User: The target is a DUF4924 domain-containing protein from Flavobacteriales, and the binder is a nanobody.

Target: MSTTAATKKLTHIVEYVLYVWQMEDVVRATQFSAETIRAMFQGQETPDLDWLLALSEKMKVEHLEEKGHVSDVLEVQTELALLHDLLTGPMEDEVYVSSFETAQPVLREFEENKMSTGLRHPTETMLTALYGWLVLKMKKEEVSLETQAALQPIREMANSLARGHVKVYQGK

Starting design: QLQLVESGGGLVQAGGSMRLSCAASGTIDDYWVGWHRQAPGKQRELVAKILLDITVYDDSVKGRFTISRDNTKNTVYLQMNSLKVEDTAVYYCAARAPFVLLEFYWGQGTQVTVSS

Predicted starting complex, target first:
Amino acid sequence: MSTTAATKKLTHIVEYVLYVWQMEDVVRATQFSAETIRAMFQGQETPDLDWLLALSEKMKVEHLEEKGHVSDVLEVQTELALLHDLLTGPMEDEVYVSSFETAQPVLREFEENKMSTGLRHPTETMLTALYGWLVLKMKKEEVSLETQAALQPIREMANSLARGHVKVYQGK
Amino acid sequence: QLQLVESGGGLVQAGGSMRLSCAASGTIDDYWVGWHRQAPGKQRELVAKILLDITVYDDSVKGRFTISRDNTKNTVYLQMNSLKVEDTAVYYCAARAPFVLLEFYWGQGTQVTVSS
């Protein structure tokens, strides 16, 4: 029986990254307590429980108690940046290029509002924007129709990037 | 709020075929849409789902079932071939936005009964 993470990695690589980010924050909320993590599964032994316990240990080894991401998911984030460059450059993948062009104004607006140097790769901005939206959903905060509409191009970019990942890395 | 309506269920002989349809009340372009099924006394399980041209099938139905979509009609289809008695269940259409873990929209279900 596959883990949720493994299934997402095969079917939608962006969902995988954001799922790991969510689980990292879940682990932080449990204060890395194996007892609390096991309680979330009501005493059942499942592959997802084993995976989450392993994530907790890896985060401690990598000193991620406060912030940051495990090396496994950072490698995938690097792959996404490289894939973006491949799809927009040498491949000129029409589906991805179109979705990225539609998302660019929204991505730029997100970067300008962060007071950062603005040197992040577009896929990093995409992940950050999507995760911010997911955090609001997890807190059950209302997201305005304007904000949902602004995020739509970013969601479509993410979906087409995941499509591109299957095409390039799984030979489809 | 997205609403989903299944159709096409019924009674069919083993070895036969059936096509289910799931019509959505709004655009489903950026949703995972598909079917789960629940046999009596069992837990609901994923059968198939589709996002863009990405398809996912449960191993028990691979090669027999085909999921497809028509975005102009906001409709997803499940073509079920070589049906077995074990495929007997209530089939529920489900839609989920990517990235959101447990926020599903569900149809009311349609009964599929495969007789020997």

How does this design sit?

Reply: All structures and binding outcomes here are computed, not measured. Numbering is sequential along each chain, with no antibody scheme.

The nanobody covers a mostly helical surface. In CDR3, F99 nestles among target residues including L18, L130 and A158, and V100 touches target W133. CDR2 lies along target N159 and R163. In CDR1, W32 hydrogen-bonds to target E15, and D30 pairs with target R155. Each mutant is built on and compared with the template, the best design so far.

User: What does the replacement A97->E do?

Reply: Predicted binding is improved. Alanine has no stable contact, whereas glutamate rests against target W133 and forms a salt bridge with K137, which plausibly explains the gain. This mutant becomes the template.

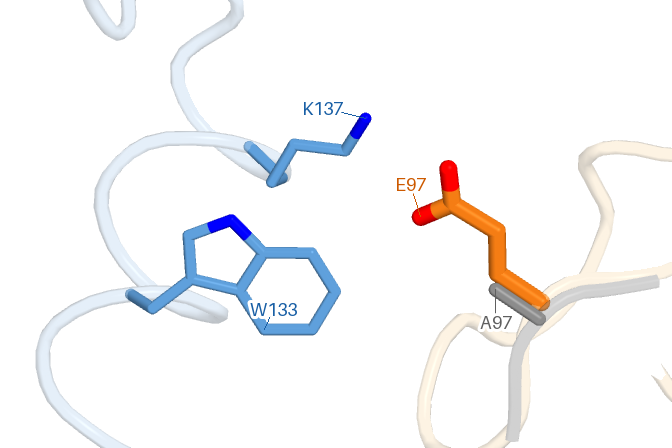
A97->E beside target W133 and K137, with the old side chain gray, the new one orange and target residues blue. Dashes in these pictures mark polar contacts in a single prediction; some don't hold up in repeat predictions, and the text doesn't count them.

User: And E97->G?

Reply: Predicted affinity falls sharply, and no reliable pose emerges. Glycine has no side chain to offer target W133 or K137, and it may also loosen CDR3.

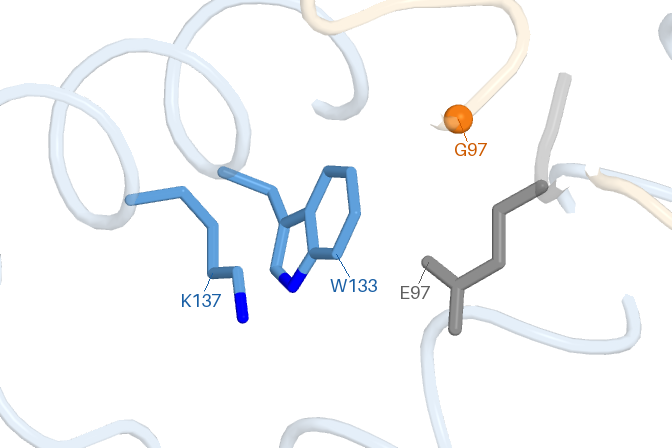
E97->G near target W133 and K137.

User: What about D30->Y/D53->Y?

Reply: Predicted binding is much weaker, with no convincing placement. The aspartates form salt bridges with target R155 and R163, respectively. Neutral, bulky tyrosines cannot, though their separate effects are unresolved here.

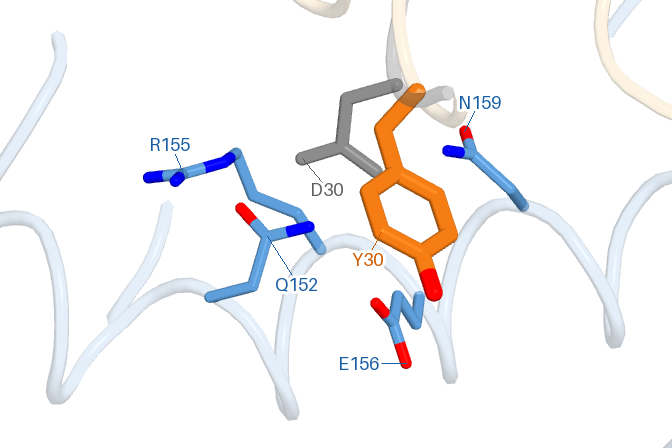
D30->Y laid onto the template's pose, near target Q152, R155, E156 and N159.

User: How does I54->V/V100->L fare?

Reply: It is predicted to bind far more tightly. V54 keeps target R163 and adds V166, while L100 keeps target W133 and K137 and adds L134. Better hydrophobic packing may outweigh the loss of binder E97's salt bridge and F99's backbone hydrogen bond. Neither replacement can take sole credit, and both enter the template.

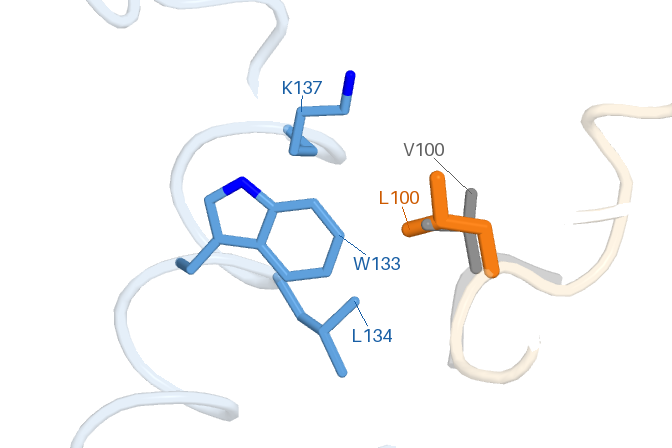
V100->L beside target W133, L134 and K137.

User: And V54->D/L100->R?

Reply: Predicted binding is greatly reduced, and the pose is uncertain. Both replacements put charge where hydrophobic side chains meet target V166 and L134, probably a costly place to shed water.

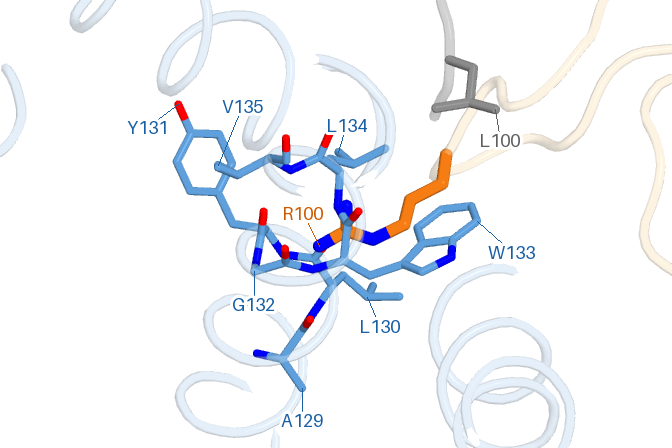
L100->R laid onto the template's pose, beside target L130, W133 and L134.

User: What happens with L52->Q?

Reply: Predicted affinity falls steeply. Leucine lies against target N159, S160 and R163, and glutamine loses S160. Although these neighbours are polar, their carbon atoms may suit a nonpolar partner.

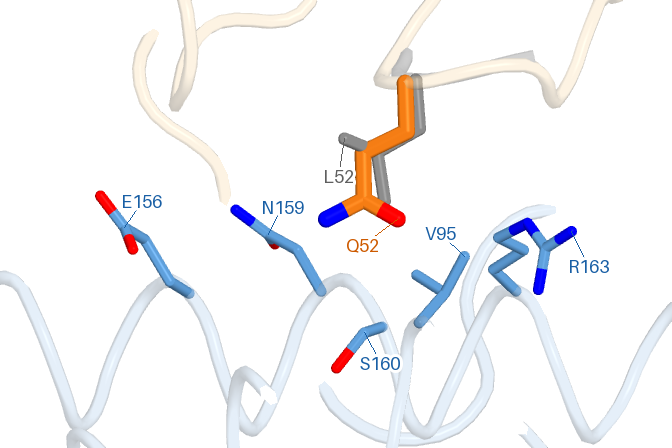
L52->Q near target N159, S160 and R163.

User: And D53->E/V56->N?

Reply: This mutant is predicted to bind more weakly. E53 retains the salt bridge to target R163, and N56 still touches target T11. Elsewhere, binder L52 loses target S160 and binder E97 loses target W133, suggesting a shifted fit.

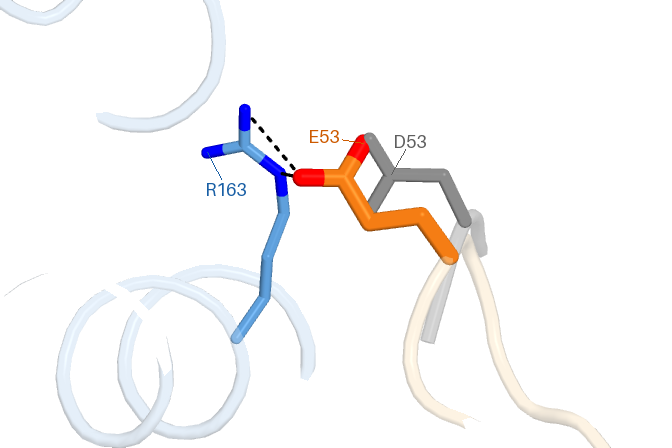
D53->E beside target R163.

User: What about L51->F/L101->P?

Reply: Predicted binding is far weaker, with no dependable pose. In the template, L51 touches target N159 and L101 touches target Y19. The larger ring might crowd its site, or proline might distort CDR3.

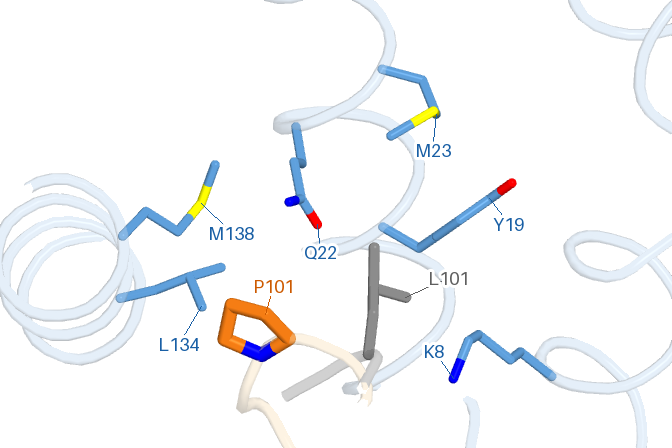
L101->P near target Y19, Q22 and L134.

User: What does L52->S do?

Reply: Predicted binding is strongly reduced, and the binder cannot be placed reliably. Small, polar serine probably cannot reproduce leucine's packing across target N159, S160 and R163.

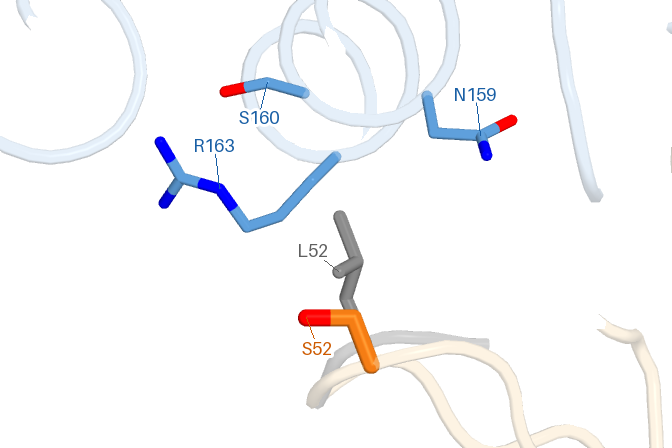
L52->S beside target N159, S160 and R163.

User: And W32->K/L100->K?

Reply: Predicted affinity falls a long way, leaving the pose in doubt. Binder W32 covers target T11 and H12 and hydrogen-bonds to E15, a flat fit that lysine is unlikely to copy. Binder K100 may also repel target K137.

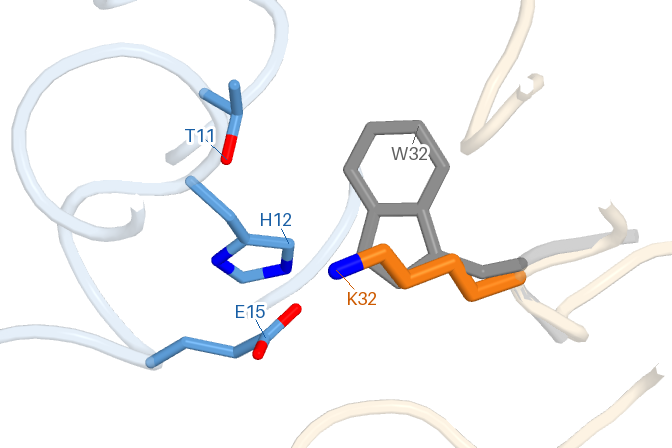
W32->K laid onto the template's pose, near target T11, H12 and E15.

User: How about L52->D/P98->V?

Reply: It is predicted to bind much more weakly, without a trustworthy pose. Aspartate removes leucine's nonpolar surface along target N159 and R163, while valine removes a rigid proline beside target E15. Either could be responsible.

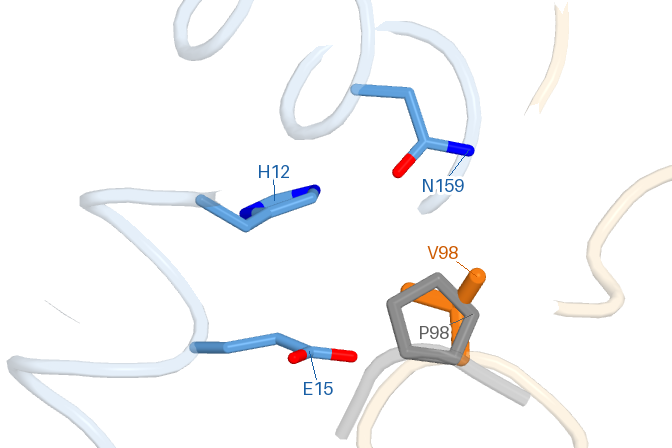
P98->V near target H12, E15 and N159.

User: And F99->M/L102->F?

Reply: Predicted binding is stronger. M99 keeps target L18, L130, W133 and A158 but gives up others, including H12 and V14. F102 reaches target T4, K8 and Y19, where leucine has no lasting contact, and binder L101 gains target E15 and L134. Spreading the packing along CDR3 may help, though neither replacement is isolated. Both join the template.

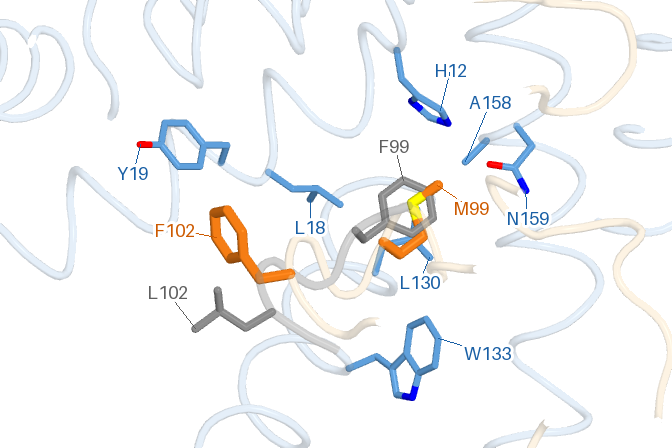
F99->M/L102->F among target L18, Y19, L130, W133 and A158.

User: What about L100->E?

Reply: Predicted binding is reduced. Glutamate keeps target W133 and trades packing against K137 for a salt bridge. Despite some new contacts nearby, binder E97 loses target W133, M99 loses target L130, and D53 loses a salt bridge to target K167. The new charge pair apparently cannot make up for leucine's fit.

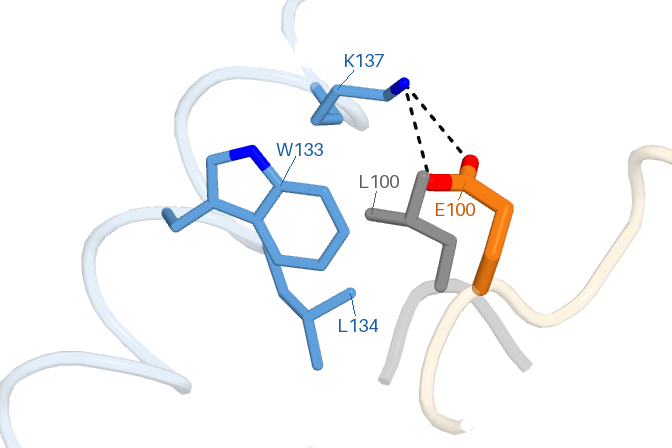
L100->E beside target W133, L134 and K137.

User: And E97->D?

Reply: Predicted affinity rises. In this template E97 touches target W133 and pairs with R155, and aspartate does both with a shorter side chain. That may reseat the loops: binder D30, V54 and L101 gain target N159, V166 and Q22, respectively, though L101 loses target E15 and F102 loses target T4. D97 is carried forward.

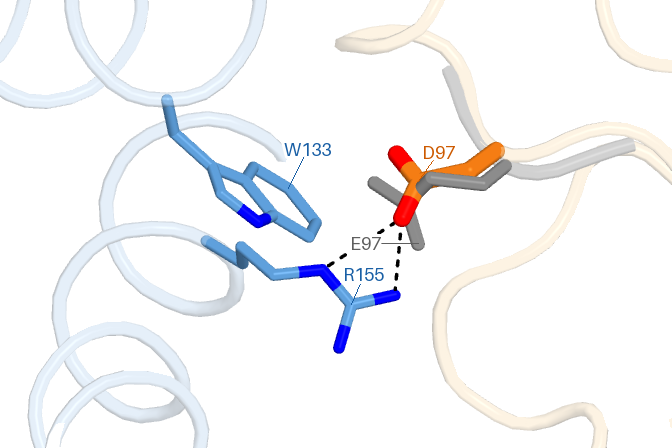
E97->D beside target W133 and R155.

User: How does M99->F/L101->P fare?

Reply: Predicted binding is essentially unchanged. Proline gives up leucine's contacts with target L18, Y19 and Q22 and only grazes L134. F99 loses target W133 but adds H12, V14 and N159, while binder F102 gains target L134 and K137. Gains and losses may cancel, and the template stays.

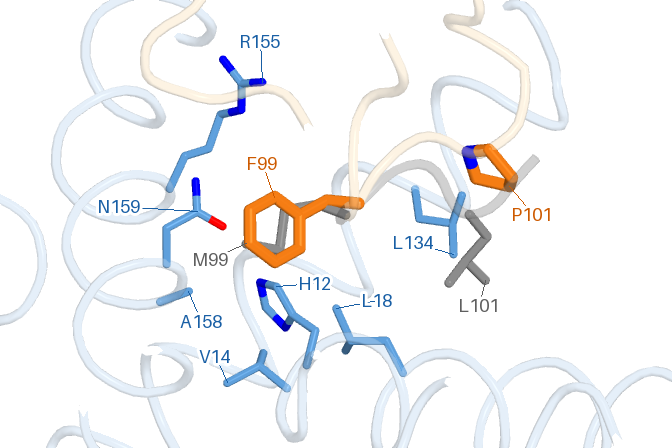
M99->F/L101->P among target H12, V14, L18, L134 and N159.

User: And D53->Y alone?

Reply: Predicted binding is much weaker. Aspartate lies against target R163 and forms a salt bridge with it, whereas tyrosine hardly meets it, suggesting that this charge pair matters.

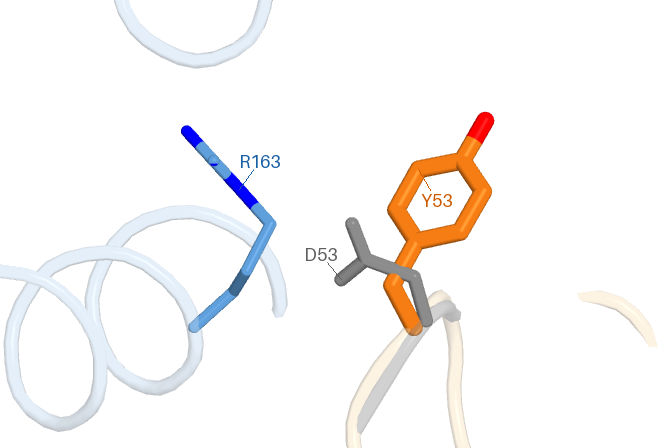
D53->Y beside target R163.

User: What does L52->Q do on this template?

Reply: Predicted affinity falls, though less steeply than before. Glutamine only brushes target N159 and R163, where leucine packs, and binder V54 loses target V166. This again suggests a preference for nonpolar surface here.

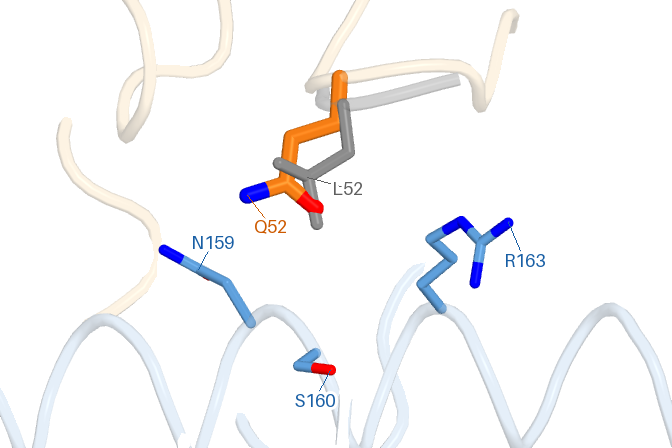
L52->Q beside target N159, S160 and R163.

User: Which design is best overall?

Reply: The one carrying I54->V/A97->D/F99->M/V100->L/L102->F. It is predicted to bind far more tightly than the start, with a confidently modelled interface.

Final design: QLQLVESGGGLVQAGGSMRLSCAASGTIDDYWVGWHRQAPGKQRELVAKILLDVTVYDDSVKGRFTISRDNTKNTVYLQMNSLKVEDTAVYYCAARDPMLLFEFYWGQGTQVTVSS

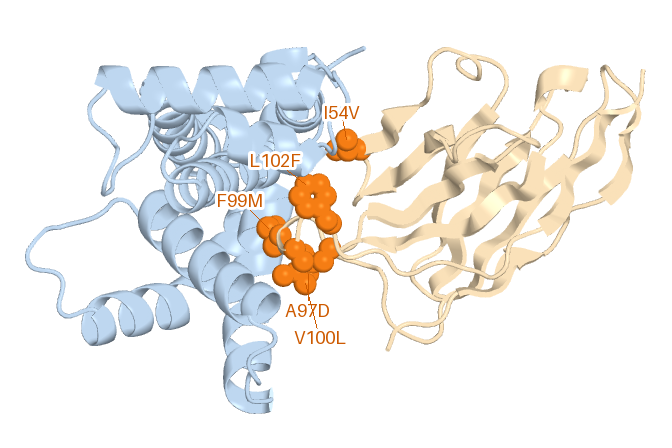
The whole final complex, with the target pale blue, the binder pale orange and side chains that differ from the start as orange spheres.

User: What does this target want from a binder?

Reply: The predictions favor a hydrophobic CDR3 stretch, M99, L100, L101 and F102, across target L18, Y19, L130, W133 and L134, although much of that evidence comes from paired replacements. Beside it, they favor an acid at binder position 97, preferably aspartate, against target W133 and R155.

In CDR2, they favor leucine at 52 along target N159 and R163, aspartate at 53 paired with that arginine, and a small hydrophobic residue at 54 near target V166. Binder D30, W32, L51, V56 and P98 also hold contacts, but none is replaced alone.

The predictions disfavor polar residues at binder position 52, tyrosine at 53, glycine at 97 and charge at 100, even when that charge forms a salt bridge.